# Side-chain swaps in a minibinder against SecB

## The starting complex

The starting design was an 84-residue minibinder modelled against the protein-export chaperone SecB from Staphylococcaceae. Its first strand paired with a target strand, the following loop ran along a target loop, and its helices rested against the target's helices. All structures and effects on binding were computed with a structure prediction model, and none was measured.

Target sequence: MSGELKFLNYEIEELYYRNDVNQNLKNNKMTPSLECSILQNENDKLKFKIRLKIDLGDEEFKKYDFHAIACIIGDFEIREESEYNLIPNAIAMLFPYIRSLISDLTSKGNKKPIILPPININELLRNAEIDKTEN

Starting design: SEKYLLRFRIKSEEEIDPEKLGEKNYPFKVIFENEKILEEQKDFFIKQAPKNAEEIEKIFEEAKKNGLKMSIADFLKLLRLLKQ

Predicted complex (target, then binder):
Amino acid sequence: MSGELKFLNYEIEELYYRNDVNQNLKNNKMTPSLECSILQNENDKLKFKIRLKIDLGDEEFKKYDFHAIACIIGDFEIREESEYNLIPNAIAMLFPYIRSLISDLTSKGNKKPIILPPININELLRNAEIDKTEN
Amino acid sequence: SEKYLLRFRIKSEEEIDPEKLGEKNYPFKVIFENEKILEEQKDFFIKQAPKNAEEIEKIFEEAKKNGLKMSIADFLKLLRLLKQ
């Protein structure tokens, strides 16, 4: 019986989209950045927040003709302190929301929306287990 | 009042198709902001999984050597060590 992870809620901290209407740059490739912070409640070690922020495009419109940011904060609770290993599961619970927000933001301009694929955290963990046992 | 347990950035070192974000085999790295944060993250993992301290130190020393960057595989390994 694995531990119990509760997803309590999430809030949107930032949504930003700016489009340079004077440019029509082809931007099929980019260097996306996903910032992740995990914050423990000092008064309750079983409660923590996960802040996810994704930042796409170019603030100065040098290489890309848009800039999009989505930042959310999820509230989570675990049953006991030995269950911090459930943090990857918590990130996986949050990612669909930030994926949806980015798709929404980038669909607002006259440009092709960016649809992020789902992150498969459990599959990544499974593959790491196989690599560890093989070598 | 809140305390950081973990903070990091997952970033691609190469330009990629954003539709492939999150796939296992792309050149993503976990990036730590500075050496102080890297050491704080190491201390967190060692505190939570003291039986694995030697392996955890090895992974973080490699990250420090490589410019405060860590492979996704090594980062996931660290997270899995918390299961114990």

Backbone hydrogen bonds joined binder Lys3, Leu5, Leu6, Phe8 and Ile10 to the target stretch from Leu34 to Gln40. Binder Glu2 formed a salt bridge with target Lys49, while binder Leu76, Leu79 and Leu82 met target Leu125, Pro88 and Tyr84, respectively. Each variant carried swaps in the binder and was compared with the current lead, the best design up to that point.

## The paired strand and its flanks

The first variant, p.Arg9Asn/p.Leu82Ile, was a better predicted binder than the start and became the current lead. On the strand, Arg9 had hydrogen-bonded to target Ser33, whereas the shorter, neutral Asn9 lay against target Glu35. In the third helix, Leu82 had contacted target Tyr84; Ile82 instead met target Asn85 and Pro88, with a backbone hydrogen bond to Asn85. This new helical anchoring may have helped, but neither swap was tested alone.

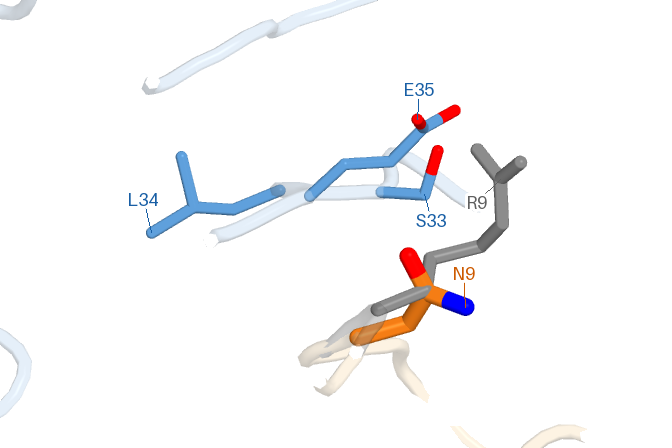
The p.Arg9Asn swap beside target Ser33, Leu34 and Glu35, with the old side chain in gray, the new one in orange and target residues in blue. Each close-up shows one of several predicted models, with close polar atoms joined by dashes; only those that persist from model to model count as bonds in the text.

For p.Glu13Asp/p.Ile16Glu/p.Asp17Glu/p.Gln48Glu, the predicted effect was positive, and all four swaps were carried forward. In the loop, Asp13 grazed target Thr31, and Glu16 kept the backbone bond to target Met30 without the isoleucine's contact with target Pro32. Glu17 lightly touched target Lys26 and Lys29, a plausible setting for an acid. In the first helix, position 48 lost its contact with target Tyr84. The pose shifted, bringing binder Phe8 and Ile10 against target Ile38 and Cys36, so the benefit may have come from reseating the strand.

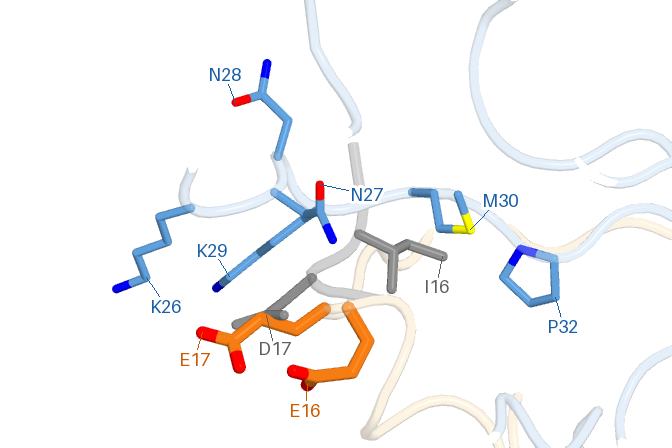
The p.Ile16Glu/p.Asp17Glu swaps beside the target stretch from Lys26 to Pro32.

The variant p.Leu5His/p.Glu15Thr/p.Leu21Tyr/p.Gln84Asn was far inferior by the score, and the model could not place it reliably. In the current lead, binder Leu5 lay against target Ile38, Gln40 and Tyr84, binder Glu15 against target Lys29 and Met30, and binder Leu21 against target Met30 and Pro32. Binder Gln84 had no consistent contact. A polar histidine may have suited the largely hydrophobic site of Leu5 poorly, although the swaps could not be separated.

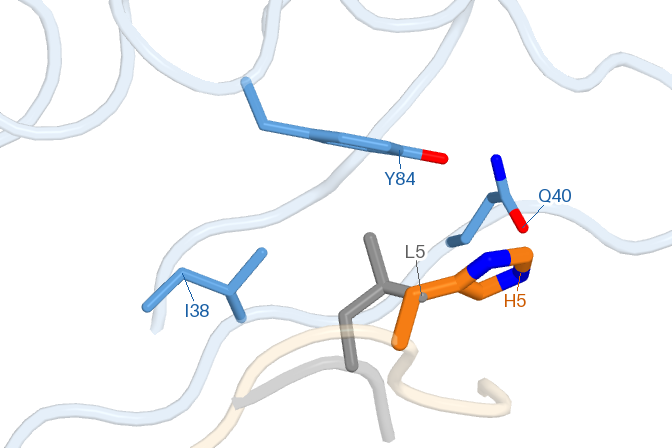
The p.Leu5His swap, overlaid on the earlier pose, with target Ile38, Gln40 and Tyr84.

## The proline patch and the helical face

The single swap p.Tyr26Phe gave a better predicted binder, which became the current lead. Both rings sat against target Pro32 and Pro117, so removing the hydroxyl probably made a better match to this nonpolar patch. Contacts also appeared between binder Ile10 and target Ile121, binder Ser12 and target Pro32, and binder Phe28 and target Leu124, suggesting that the surrounding surface had closed more tightly.

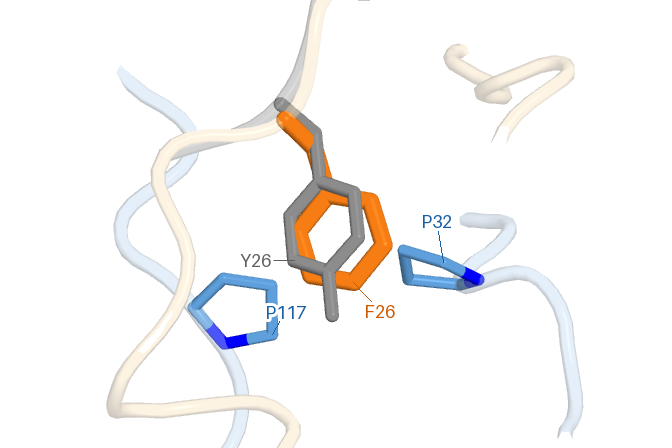
The p.Tyr26Phe swap with target Pro32 and Pro117.

With p.Glu15Met/p.Phe26His/p.Lys77Leu/p.Ile82Glu, the predicted effect was strongly negative, and no dependable pose emerged. The variant removed the acid beside target Lys29, put a polar ring at the proline patch, and introduced a charge where binder Ile82 had met target Tyr84. Any of these could have been costly. Binder Lys77 had made no lasting contact.

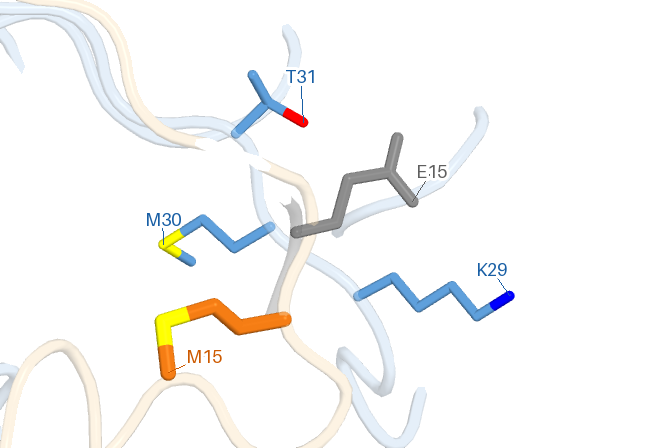
The p.Glu15Met swap near target Lys29, Met30 and Thr31.

The pair p.Lys11Tyr/p.Phe44Tyr produced a much poorer predicted binder. Lys11 had rested on target Ser33, whereas Tyr11 reached target Pro32, Leu34 and Pro117 and hydrogen-bonded to the Pro117 backbone. Position 44, in the first helix, lost its slight contact with target Tyr84. Binder Leu5 also left that tyrosine, and binder Ile10 left target Ile121. The new aromatic contacts may thus have come at the expense of established packing.

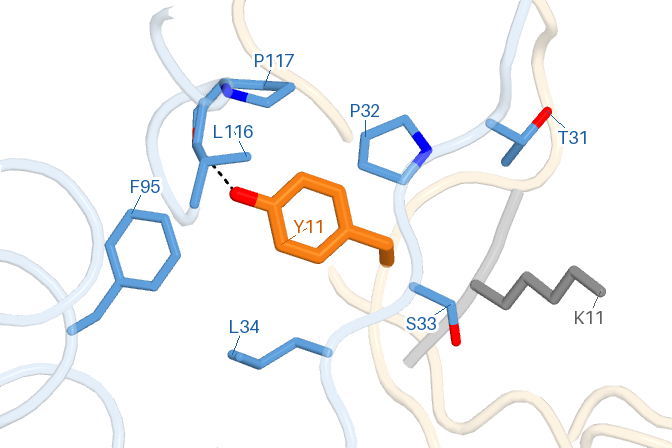
The p.Lys11Tyr swap among target residues including Pro32, Ser33, Leu34 and Pro117.

By the score, p.Ser1Met/p.Arg7Ile/p.Glu16Phe/p.Arg80Phe was far inferior, and its placement was uncertain. Binder Ser1 had hydrogen-bonded to target Glu42, and binder Glu16 to the backbone of target Met30. Binder Arg7 had only brushed the target strand, and binder Arg80 had no stable partner. All four swaps traded polar groups for hydrophobic ones, perhaps at positions better left facing water.

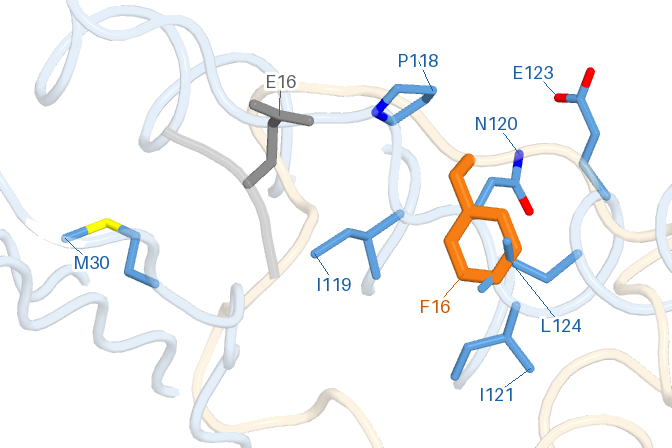
The p.Glu16Phe swap, overlaid on the earlier pose, with target Met30 and residues from Pro118 to Leu124.

The variant p.Asn9Leu/p.Glu48Val/p.Ala73Leu/p.Ile82Trp had a large negative predicted effect. Leu9 stayed against target Glu35 but could not make the asparagine's hydrogen bond to target Ser33. Val48 lost faint contacts with target Ser82 and Tyr84, Leu73 reached target Ala128, and Trp82 remained on Tyr84. Meanwhile, binder Phe8 lost target Ile38, and binder Ile10 lost target Ile119 and Ile121. Added bulk in the third helix may have propped the interface open.

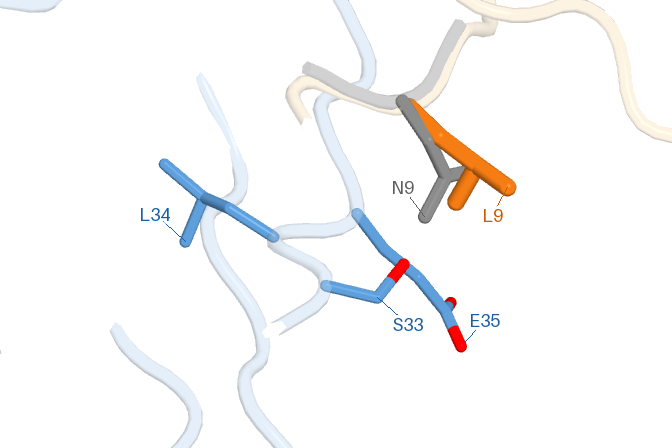
The p.Asn9Leu swap beside target Ser33, Leu34 and Glu35.

## The start of the strand and the acidic loop

Combining p.Ser1Met/p.Leu6Pro gave a far poorer predicted binder, with no trustworthy pose. Binder Leu6 had engaged target Ile38 through both its side chain and a backbone hydrogen bond. Proline lacks an amide hydrogen and tends to distort strands, making it a likely cause, though the hydroxyl of binder Ser1 near target Glu42 was removed too.

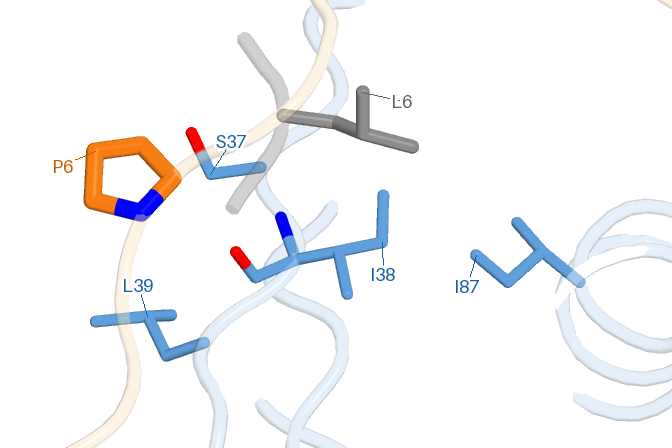
The p.Leu6Pro swap, overlaid on the earlier pose, with target Ser37, Ile38, Leu39 and Ile87.

On its own, p.Glu17Arg had a strongly negative predicted effect. Glu17 had lain against target Lys29, while Arg17 only skimmed target Asn28 and Lys29, consistent with repulsion between like charges. Binder Ser12 lost its backbone bond to target Pro32, and binder Ile10 lost target Ile121. A new salt bridge from binder Arg80 to target Glu129 evidently did not compensate.

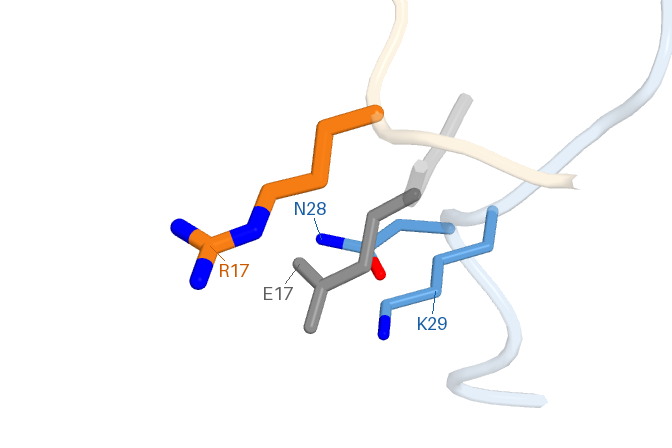
The p.Glu17Arg swap with target Asn28 and Lys29.

The variant p.Leu6Tyr/p.Ile82Met was markedly inferior by the score and could not be positioned with confidence. Both swaps replaced branched aliphatic side chains, which had contacted target Ile38 and Tyr84, respectively. Tyrosine can preserve strand hydrogen bonds, so poor side-chain fit at either site was a plausible explanation.

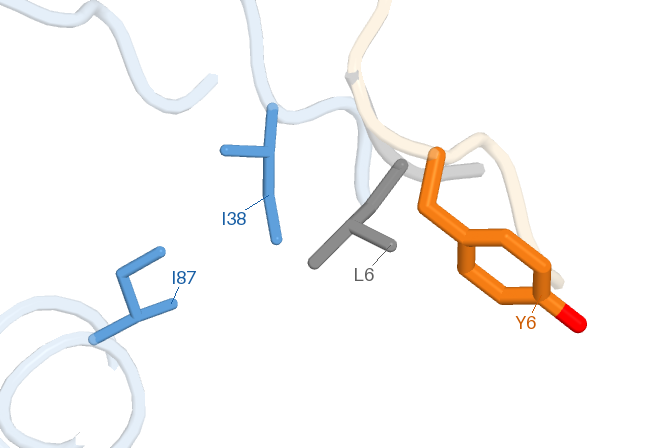
The p.Leu6Tyr swap with target Ile38 and Ile87.

A much poorer predicted binder resulted from p.Glu2Phe/p.Glu15Ile, again without a reliable pose. Binder Glu2 had touched target Leu39 and formed the salt bridge with target Lys49, and binder Glu15 had lain beside target Lys29. Both swaps removed an acid near a lysine, suggesting a loss of charge complementarity.

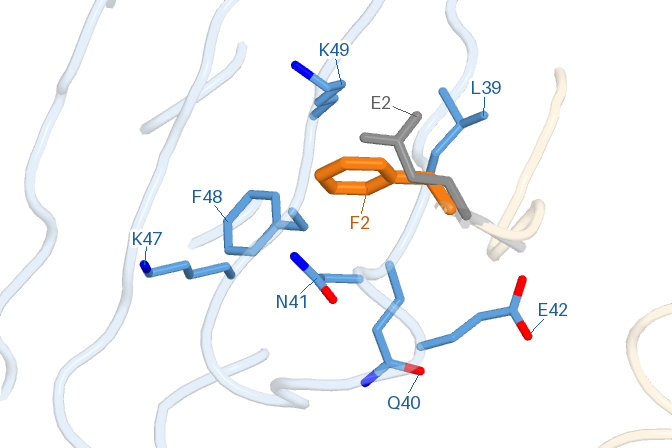
The p.Glu2Phe swap among target residues including Leu39, Glu42 and Lys49.

## The loop backbone and the interface rim

The predicted effect of p.Gly22Trp was sharply negative, leaving the binder's position unresolved. Gly22 had formed a backbone hydrogen bond with target Ile115. That close approach probably required the small size or conformational freedom of glycine, neither of which tryptophan offers.

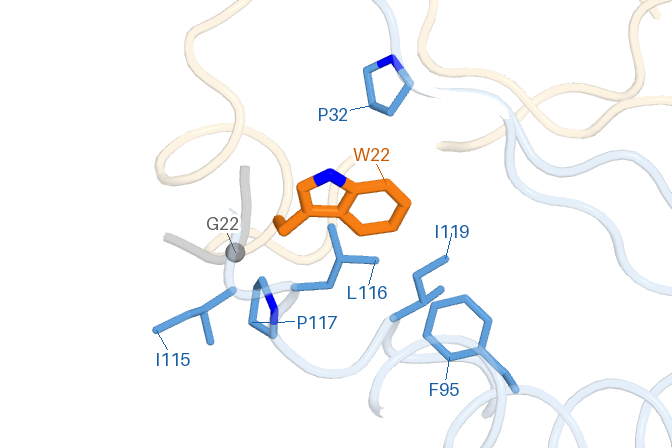
The p.Gly22Trp swap among target residues including Pro32, Ile115 and Pro117.

The pair p.Asn9Gln/p.Lys11Pro proved far inferior by the score and yielded no credible pose. Both original residues had contacted target Ser33, Asn9 through a hydrogen bond. Glutamine lengthened that polar side chain, while proline may have disturbed the strand beside binder Ile10 and its backbone bond to target Leu34. Their shares of the effect were unknown.

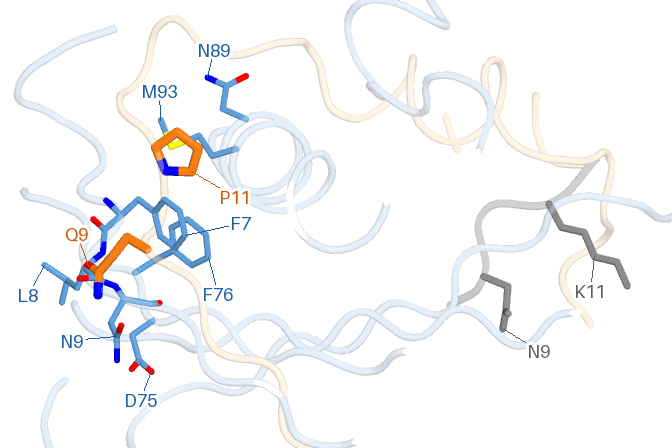
The p.Asn9Gln/p.Lys11Pro swaps, overlaid on the earlier pose, with target residues including Phe7, Leu8, Asn9 and Phe76.

The variant p.Ser1Met/p.Tyr4Phe/p.Phe26Pro/p.Phe44Ala was a far poorer predicted binder, and its pose was not dependable. It removed hydroxyls from binder Ser1, near target Glu42, and binder Tyr4, which had rested on target Ser37 and Leu39. It also removed the rings at the proline patch and near target Tyr84. Losing binder Phe26 was a plausible cause, but only one of several.

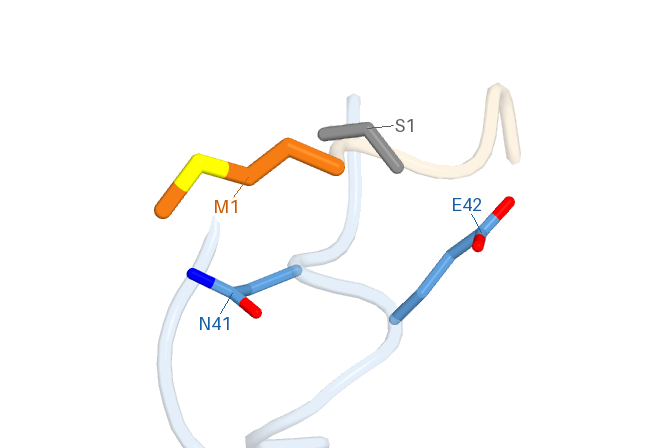
The p.Ser1Met swap beside target Asn41 and Glu42.

Restoring the starting residue with p.Glu16Ile had a large negative predicted effect. The backbone bond to target Met30 persisted, so this residue's own contacts did not explain the result. Binder Glu15 gained a salt bridge with target Lys63, but binder Ile10 lost target Ile119 and Ile121, and binder Ser12 lost its backbone bond to target Pro32. Glutamate may have favored a loop arrangement that seated the strand more closely.

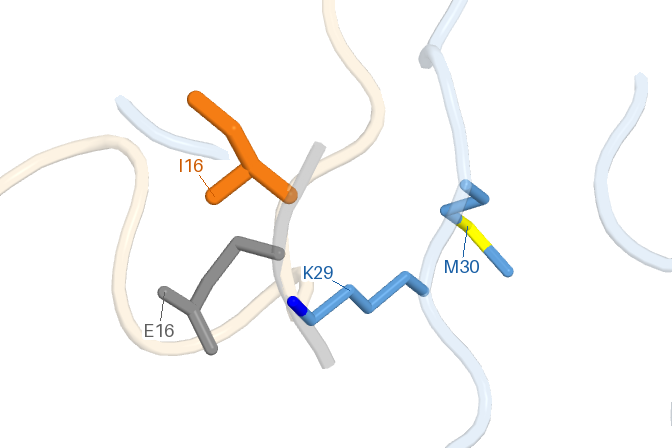
The p.Glu16Ile swap with target Lys29 and Met30.

By the score, p.Phe44Lys was greatly inferior. Phe44 had merely grazed target Tyr84, and Lys44 made no consistent contact, a change too small to explain the outcome. However, all three contacts gained with p.Tyr26Phe disappeared. Phe44 may therefore have supported the binder's own fold and held its interface residues in place.

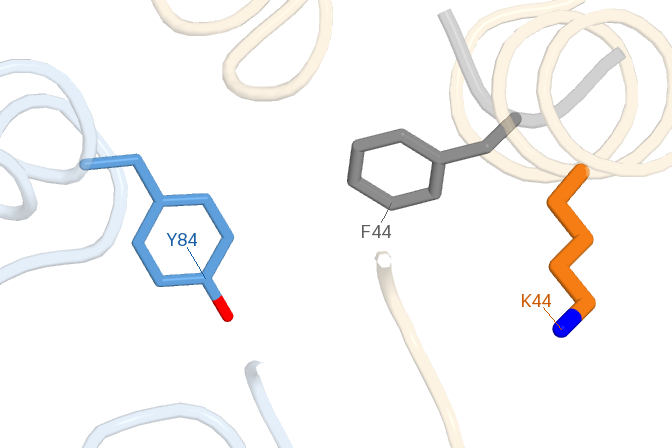
The p.Phe44Lys swap with target Tyr84.

## The whole interface

The best design carried p.Arg9Asn/p.Glu13Asp/p.Ile16Glu/p.Asp17Glu/p.Tyr26Phe/p.Gln48Glu/p.Leu82Ile. It was a far better predicted binder than the start, with a confidently modelled interface.

Final design: SEKYLLRFNIKSDEEEEPEKLGEKNFPFKVIFENEKILEEQKDFFIKEAPKNAEEIEKIFEEAKKNGLKMSIADFLKLLRLIKQ

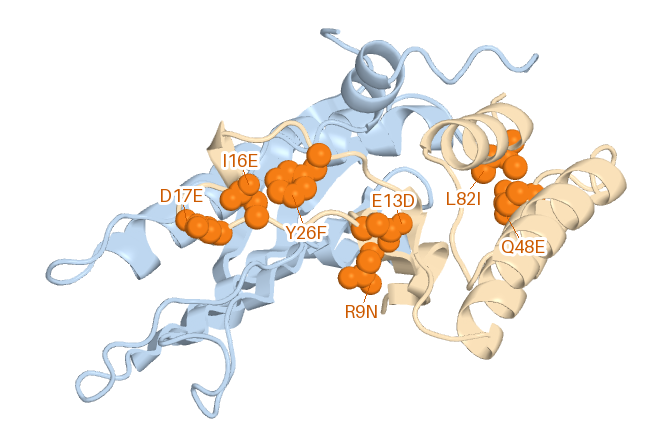
The final complex, with the target in pale blue, the binder in pale orange and side chains that differ from the start as orange spheres.

The predictions favored a binder strand paired along target Pro32 to Glu42, with hydrophobic side chains at binder positions 5, 6, 8 and 10. The contact between binder Ile10 and target Ile121 was especially telling, as it vanished in every inferior variant that kept a defined pose. Binder Phe26 and Phe28 covered the nonpolar surface around target Pro32, Pro117, Ile119 and Leu124. Aliphatic residues at binder positions 72, 76, 79 and 82 met the target's helices.

At the rim, single swaps supported glutamate at binder positions 16 and 17, glycine at 22 and phenylalanine at 44. Evidence for binder Glu2 and Glu15 near target lysines, and for binder Asn9 near target Ser33, came only from combined swaps. The predictions argued against positive charge beside target Lys29, bulk at binder position 22 and polar rings at the proline patch. Less directly, they disfavored proline in the paired strand and hydrophobic replacements along the polar rim.